# Designing a minibinder against a Phascolarctobacterium 5'-nucleotidase

This site on the 5'-nucleotidase from Phascolarctobacterium sets a strand edge among aromatic rings, acidic side chains and a helix end bearing positive charge. A binder has to replace the water around exposed backbone groups while accommodating both oily and charged neighbours. All structures here are computed, and the effect of each change is inferred from a predicted interface rather than measured.

Target sequence: MFQNLLFDLDGTLTNSAEGITKCVQYALRAQNIEEPDLKKLEVFIGPPLRDSFIKYYGMTREQAEIGVEKYRERYTDIGIWENKVYPGIMELLADLQQDGRRLGMATAKPEVFALRIAERFGFNPYLEDITGCSLDGKTDKKALVVAAALEKWQLTTSEAKKTVALIGDRREDVLAAHANGIACIGAGFGFGSYEELSEAGADYYVSDVPALARFLLSKA

Starting binder, 91 residues: MRVRVPAARASESDRQRLRELLERIARDRRSGDTRELYAELAEIRARLRERGGPAIPIVDADTGSVVFISARVRLSVEELEEILERILRSR

The two are predicted to dock like this:
């Protein structure tokens, strides 16, 4: 299934809940908002950070920019490493590469941070390309990130796009895939629910990494 | 293997039949001719697609793994068989 695979980072390759939620909490505290329950902050994982500050805390665009700046104070050197590869992901990437698949990353995380994560956790031998957004937020829409990844691979025709799937854990991944005319495989082991992914229109869904492997790889 | 079918967009008879087909496919896939079961599954999927294409979840009772294939995804009988064989094979 699917010769060309794009993976989301947060909630798909890595469980980044600790780093992201603690950095959101830090940013909120810097603006005199106390949120002691890190679970409530998991809604920030996936969607653009600026949009989430506006949506969930009623911030103005200017306040959301301050939130991003404060978030990054802790994220750049601390939160980025409060992160773990999901069990089985590295083996899956190795098996897919050995099966001749083209692998890449498409993430709403700023590309500079995604590159550091990929190097630290050992994704670089497997991921041919890593595409993220800019720090200034001009490319923070997931659909634009996916479009840029497809352009790098020269997979822009309707026929070529039939060979591509985006693996992601949130509704934004489904919407970004469909905006680009590619399939989305919902990763149920991340931060979006079965219901969120189903209602967003995910083409496929797998609840765990072993199920993703069985779906993508044929028997020997 | 246990099968759940979303209630909101499928008739009761379609949900019941879909569950029966998937359970029979899971049971008989190694030891019998299942081509007619896959053909009927494809027909039900086509009807569900006309009604907005609900997800068809498959639950592996042994592992608890859940997979779904949206009915909106157009699959030939052969493609559907291939995907289900991948999902149902032993770990």
């Amino acid at each position: 299934m699917f010769q060309n695979l794009l993976f989301d980072l947060d909630g798909t390759l890595t469980n980044s809940a600790e780093g992201i939620t603690k950095c959101v909490q830090y940013a909120l505290r810097a603006q005199n908002i106390e949120e002691p329950d890190l679970k409530k902050l998991e809604v920030f994982i996936g969607p653009p950070l600026r949009d989430s500050f506006i949506k969930y805390y009623g911030m103005t665009r200017e306040q959301a920019e301050i939130g991003v700046e404060k978030y990054r104070e802790r994220y750049t050197d601390i939160g980025i490493w409060e992160n773990k590869v999901y069990p089985g992901i590295m083996e899956l990437l190795a098996d897919l590469q050995q099966d001749g698949r083209r692998l890449g990353m498409a993430t709403a995380k700023p590309e500079v941070f995604a590159l550091r994560i990929a190097e630290r956790f050992g994704f670089n031998p497997y991921l041919e390309d890593i595409t993220g957004c800019s720090l200034d937020g001009k490319t923070d829409k997931k659909a634009l990130v996916v479009a840029a990844a497809l352009e790098k691979w020269q997979l822009t025709t309707s026929e070529a796009k039939k060979t591509v799937a985006l693996i992601g854990d949130r509704r934004e991944d489904v919407l970004a895939a469909h905006a680009n005319g590619i399939a989305c495989i919902g990763a149920g082991f991340g931060f979006g629910s079965y219901e969120e992914l189903s209602e967003a229109g995910a083409d496929y869904y797998v609840s765990d990494v072993p199920a993703l492997a069985r779906f993508l790889l044929s028997k020997a | 293997m246990r099968v759940r079918v979303p209630a909101a967009r499928a008739s009761e008879s379609d949900r019941q039949r879909l569950r029966e087909l998937l359970e029979r496919i899971a049971r008989d896939r190694r030891s019998g001719d299942t081509r007619e079961l896959y053909a009927e599954l494809a027909e039900i999927r086509a009807r569900l697609r006309e009604r907005g294409g609900p997800a068809i979840p498959i639950v592996d009772a042994d592992t608890g793994s859940v997979v779904f294939i949206s009915a909106r995804v157009r699959l030939s009988v052969e493609e559907l068989e291939e995907i289900l064989e991948r999902i149902l094979r032993s770990r």

Initially, the binder's second strand pairs with the target backbone through V66, F68 and S70. Its third helix sets I83 and I87 against target F215. Every change is made to the binder, and each variant is compared with the parent sequence, the best design so far.

## 1. V66→E, R86→N

With V66→E and R86→N, the modelled interaction gets weaker. E66 keeps the strand pairing but loses valine's packing on target Y205, while N86 gives up arginine's hydrogen bonds to the backbone of target F215 and L216. Either loss could matter, and neither change is kept.

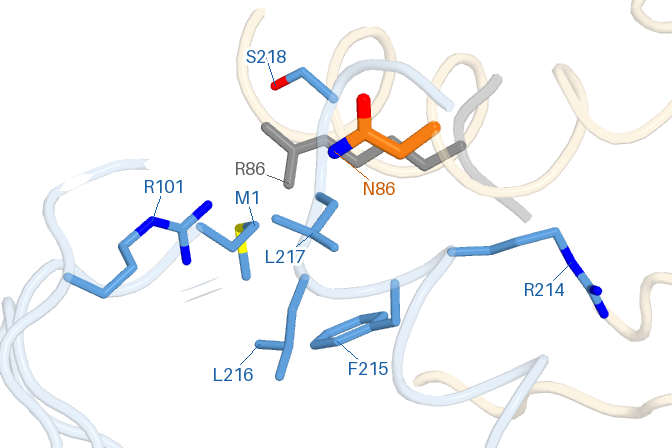
R86→N near target F215, L216 and S218, with the old side chain gray, the new one orange and target residues blue. In every panel, a dashed line is a polar contact in that particular model; the description keeps to bonds found in a majority of the models.

## 2. F68→A, R89→A

F68→A and R89→A are expected to reduce affinity sharply, and no reliable binding mode emerges. In the parent sequence, F68 lies among target Y194, Y204 and Y205, and loop residue R89 hydrogen-bonds to the backbone of target R214 and L217. Alanine's methyl probably cannot fill either role.

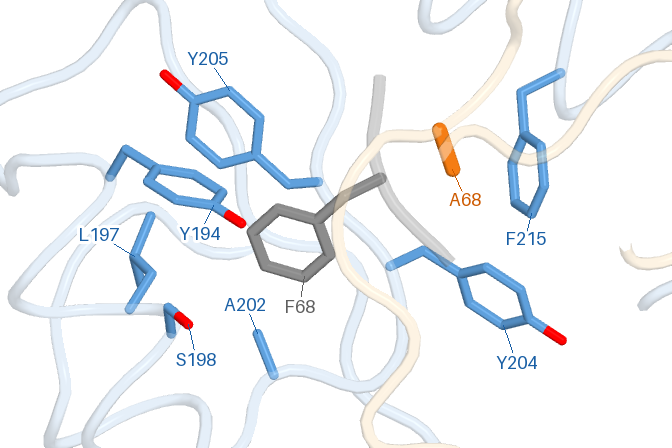
F68→A among target Y194, Y204 and Y205.

## 3. L22→V, R86→N, S90→P

The modelled interaction gets stronger with L22→V, R86→N and S90→P. N86 rests against target S218, and removing arginine plausibly relieves repulsion from target R101. V22 makes no lasting target contact and P90 only grazes target R214, to which binder I87 and R89 gain backbone hydrogen bonds. The contributions cannot be separated, and all three changes enter the parent sequence.

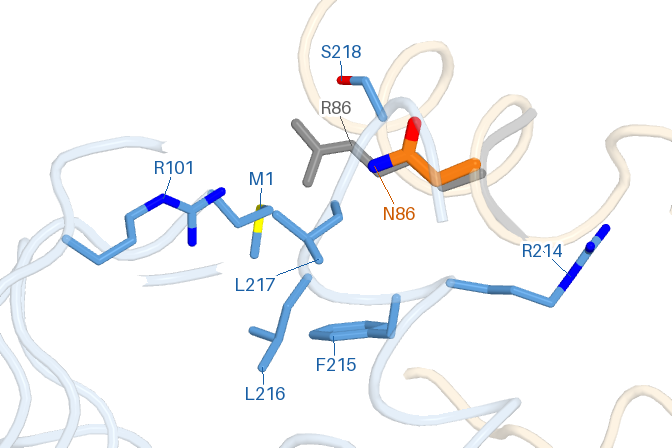
R86→N with target R101, F215 and S218.

## 4. V66→K, F68→Q, V73→Q

Combining V66→K, F68→Q and V73→Q makes the modelled interaction much weaker. Both glutamines add hydrogen bonds, but position 68 stops packing on target S198, A202 and Y204, and position 66 on target S207. The new polar bonds may not repay the lost hydrophobic burial.

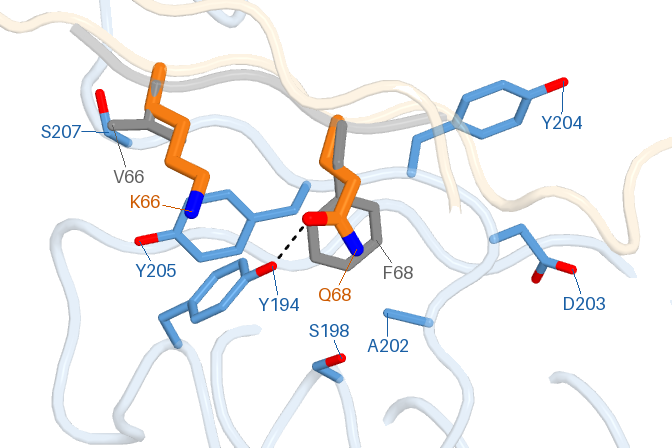
F68→Q and V66→K beside target Y194, Y205 and S207.

## 5. V66→I, I87→V

V66→I and I87→V are expected to reduce affinity greatly. Both positions keep their partners, while binder R89 loses a backbone hydrogen bond to target R214 and gains contact with target K219. These contacts do not explain so large an effect.

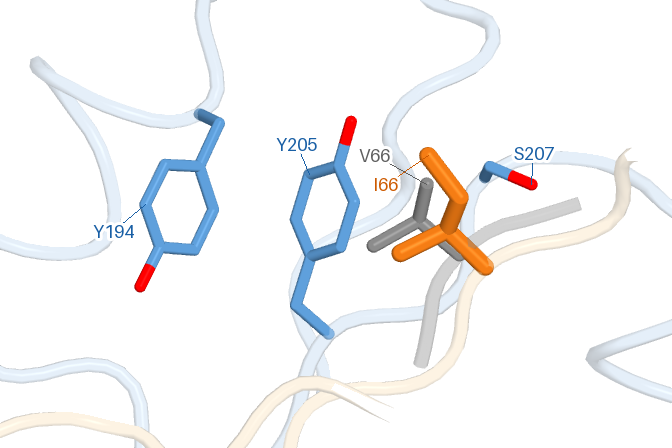
V66→I beside target Y205 and S207.

## 6. P57→L

After P57→L, the modelled interaction is far weaker. Proline in the binder's first strand lies against target Y194, whereas leucine finds no stable partner. Farther away, binder I87 loses its packing on target F215, so proline's rigid ring may help position the whole binder.

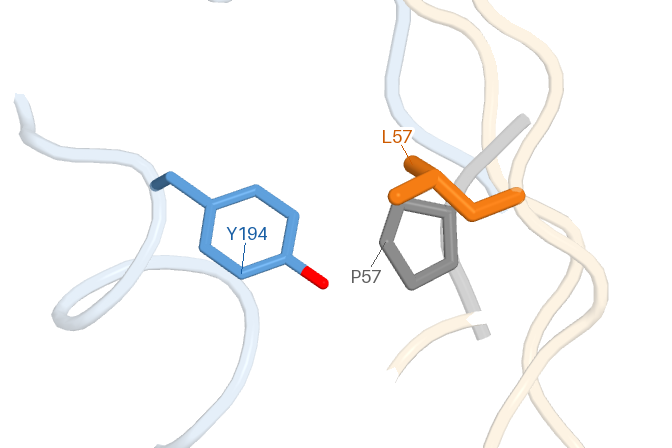
P57→L near target Y194.

## 7. V66→L, F68→I, I87→Y

A large reduction in affinity is expected from V66→L, F68→I and I87→Y. L66 loses packing on target Y205 and S207, I68 on target S198, A202 and Y204, and Y87 on target F215. The strand pairing survives, suggesting that side-chain shape matters as well as hydrophobicity.

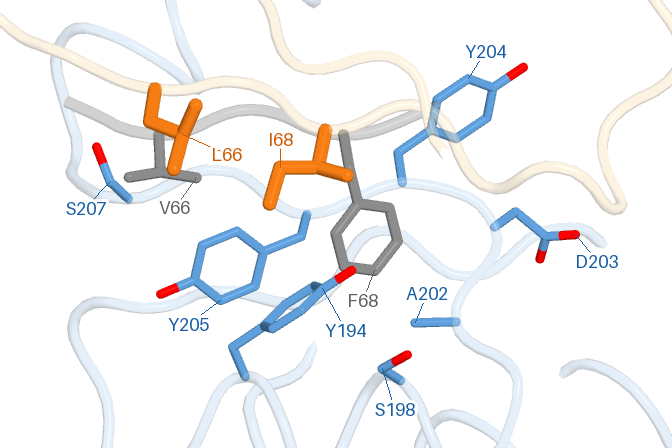
F68→I and V66→L with target Y194, Y204 and Y205.

## 8. N86→Q, R89→A, P90→E

N86→Q, R89→A and P90→E weaken the modelled interaction substantially. Q86 still meets target S218 and E90 lies against target R214, but A89 retains none of arginine's hydrogen bonds. Losing that attachment is a plausible cause, though it is not isolated.

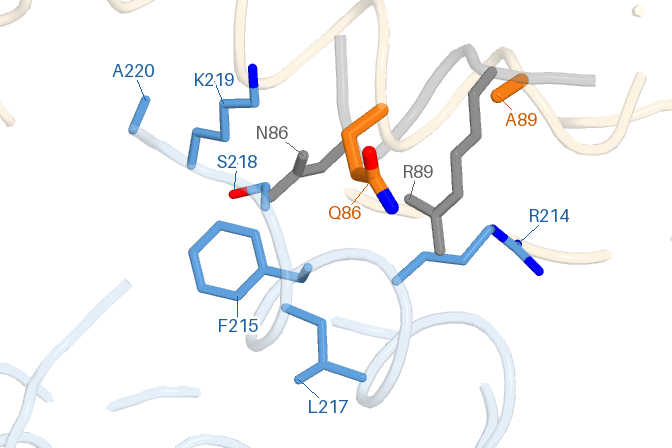
N86→Q and R89→A near target R214, L217 and S218.

## 9. N86→R, L88→A

With N86→R and L88→A, predicted affinity falls steeply. R86 bonds to the backbone of target F215, but A88 loses a light touch on target R214, and binder R89 no longer bonds to that residue's backbone. The pair may unsettle the binder's tail.

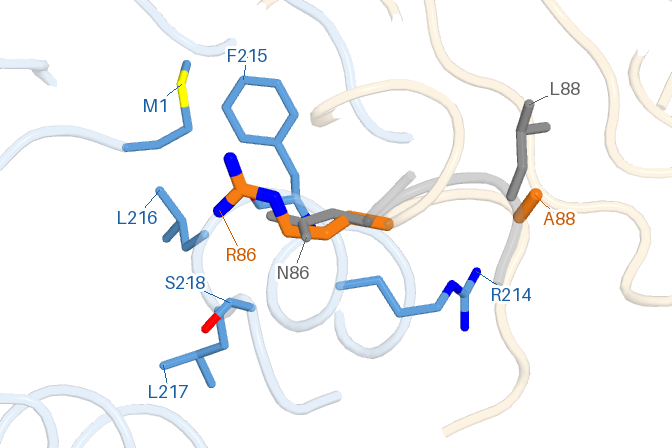
N86→R and L88→A near target R214, F215 and S218.

## 10. F68→Q, I69→N, N86→Y

The modelled interaction gets much weaker with F68→Q, I69→N and N86→Y, and the binder's placement becomes uncertain. F68 and I69 both cover target Y204 in the parent sequence. Polar replacements probably suit that ring poorly, although the bulky Y86 may also contribute.

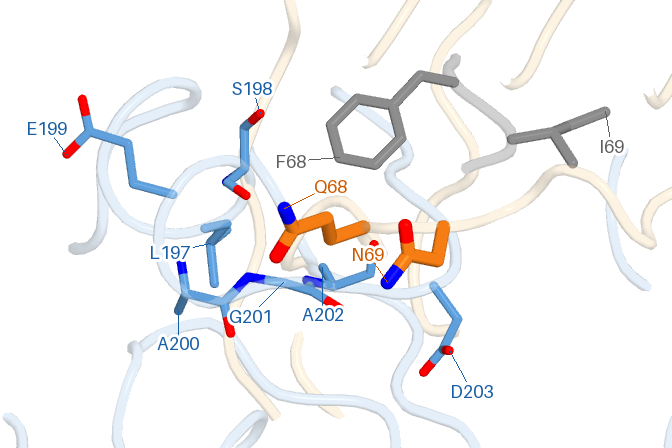
F68→Q and I69→N, laid onto the parent's pose, near target S198, A202 and D203.

## 11. S65→K

S65→K is expected to reduce affinity markedly. On the second strand, serine's hydrogen bond to target D208 becomes a salt bridge, but binder V66 shifts its packing from target S207 to Y194, and binder R89 loses hydrogen bonds to target R214. Accommodating the longer side chain may cost more than the charge pair returns.

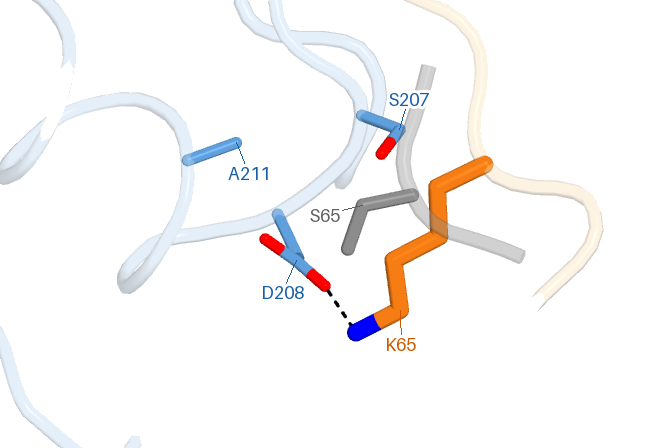
S65→K beside target S207, D208 and A211.

## 12. P57→D, I83→F

P57→D with I83→F leaves a far weaker modelled interaction and no dependable pose. Aspartate brings charge to where proline meets target Y194, and phenylalanine may crowd the space beside target M1 and F215. Either could be responsible.

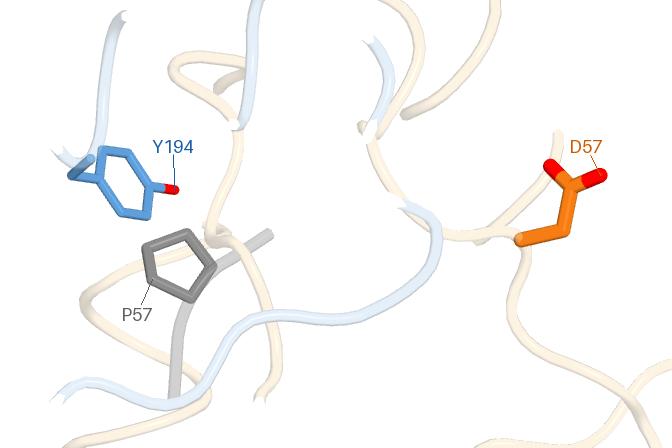
P57→D, laid onto the parent's pose, near target Y194.

## 13. F68→M

F68→M is expected to enhance affinity. Methionine keeps the strand pairing and the packing on target Y194, A202, Y204 and Y205, though not S198, while binder R89 gains contact with target K219. A flexible hydrophobic chain may fit among the tyrosines more easily than a rigid ring. M68 joins the parent sequence.

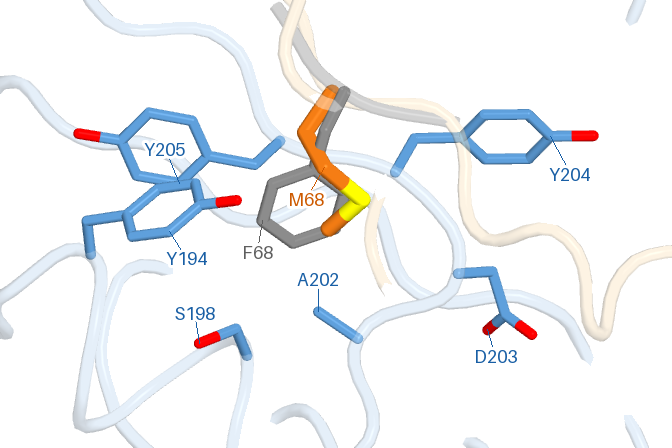
F68→M among target Y194, A202, Y204 and Y205.

## 14. V66→E, V73→Q

Under V66→E and V73→Q, the modelled interaction gets much weaker. Q73 keeps valine's contacts and adds a hydrogen bond to target Y204. However, E66 stops packing on target Y205 and S207, and binder M68 withdraws from target A202 and Y204. The carboxylate seems the likelier cause.

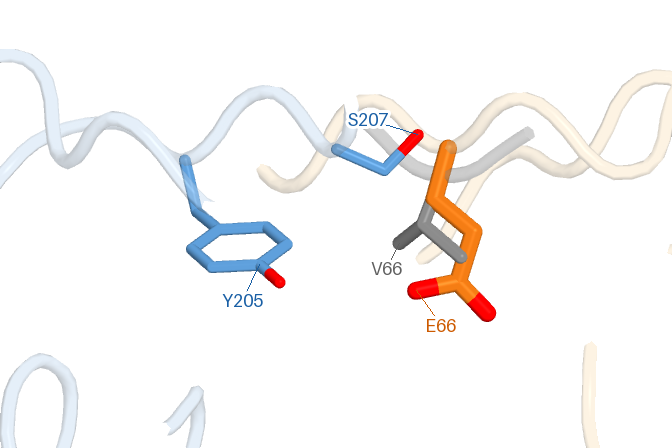
V66→E beside target Y205 and S207.

## 15. P57→Q, S65→E, R72→K

P57→Q, S65→E and R72→K are expected to reduce affinity severely, and the complex cannot be modelled with confidence. In the parent sequence, P57 and R72 only brush the target, whereas S65 bonds to target D208. Glutamate could be repelled there.

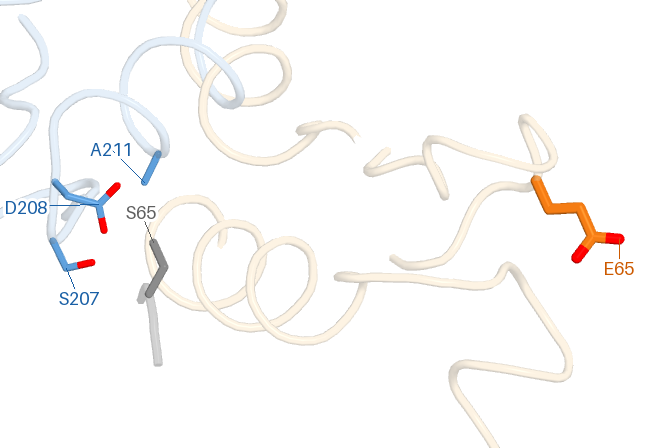
S65→E, laid onto the parent's pose, near target S207 and D208.

## 16. V66→K, E79→D, N86→R

A much weaker modelled interaction follows V66→K, E79→D and N86→R. K66 loses valine's packing, D79 loses a faint contact with target M1, and binder M68 leaves target A202 and Y204. R86 bonds to the target backbone but again approaches target R101, so repulsion may compound the poorer packing.

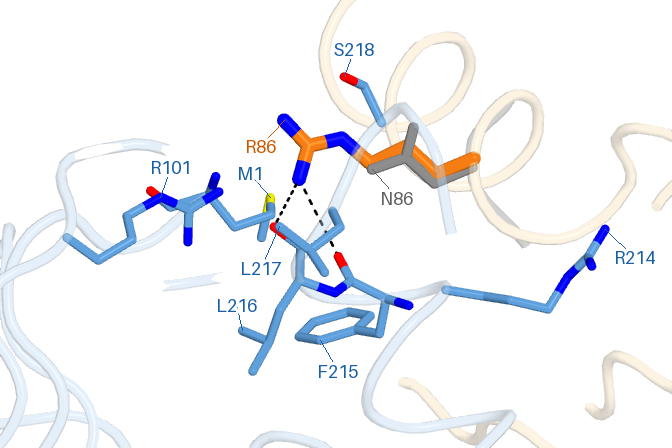
N86→R with target R101, F215 and L216.

## 17. A8→F, V73→Q

With the loop changes A8→F and V73→Q, the modelled interaction gets stronger. F8 has no persistent target partner, Q73 lies against target D203 and Y204 as valine does, and binder E82 gains contact with target M1. The contacts offer no clear explanation. Both changes pass into the parent sequence.

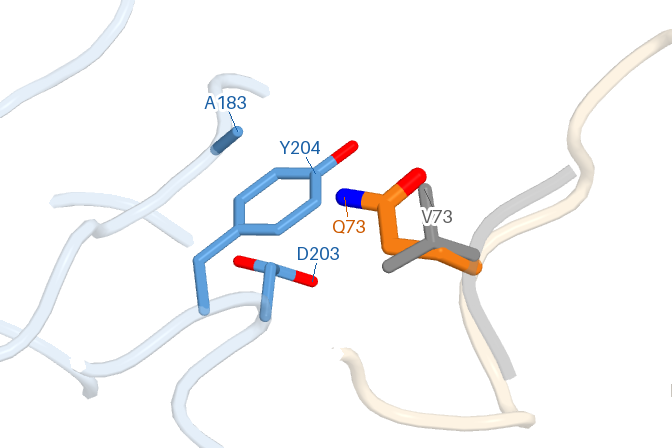
V73→Q beside target A183, D203 and Y204.

## 18. I56→V, M68→F, I83→A

I56→V, M68→F and I83→A are expected to reduce affinity greatly, leaving no trustworthy pose. I56 has no regular target contact, and phenylalanine at 68 supports a pose in earlier designs. Suspicion therefore falls on trimming I83, which meets target M1, Y204 and F215, though that change is not tested alone.

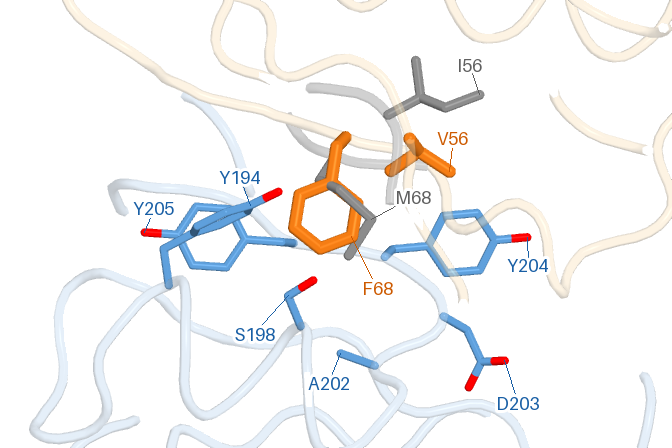
M68→F and I56→V with target Y194, Y204 and Y205.

## The resulting design

Variant 17 is the best overall, carrying A8→F, L22→V, F68→M, V73→Q, R86→N and S90→P. Its interface is confidently predicted, and its modelled interaction is far stronger than the starting binder's.

Final sequence: MRVRVPAFRASESDRQRLRELVERIARDRRSGDTRELYAELAEIRARLRERGGPAIPIVDADTGSVVMISARQRLSVEELEEILENILRPR

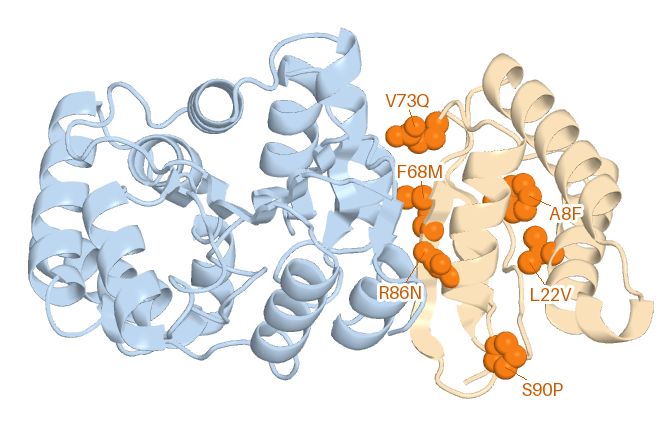
The final complex, with the target pale blue, the binder pale orange and side chains that differ from the start as orange spheres.

## What this target wants from a binder

The predictions favor a strand whose positions 66, 68 and 70 pair with the backbone of target S207, Y205 and D203. Along it they prefer a small hydrogen-bonding serine at 65, compact valine at 66 and hydrophobic residues at 68 and 69. Methionine at 68 is the only gain traced to a single change. Nearby, proline is preferred at 57, and 73 accommodates valine or glutamine, depending on accompanying changes.

Against the target's terminal helix, the favored binder sets I83 and I87 on target F215, keeps a neutral asparagine at 86 and reaches exposed target backbone with R89. Much of this evidence comes from combined changes. The predictions argue against charge at 66, small or polar residues at 68, long charged residues at 65, arginine at 86 near target R101, and alanine at 89. An added salt bridge or hydrogen bond is not expected to help when the surrounding packing is disturbed.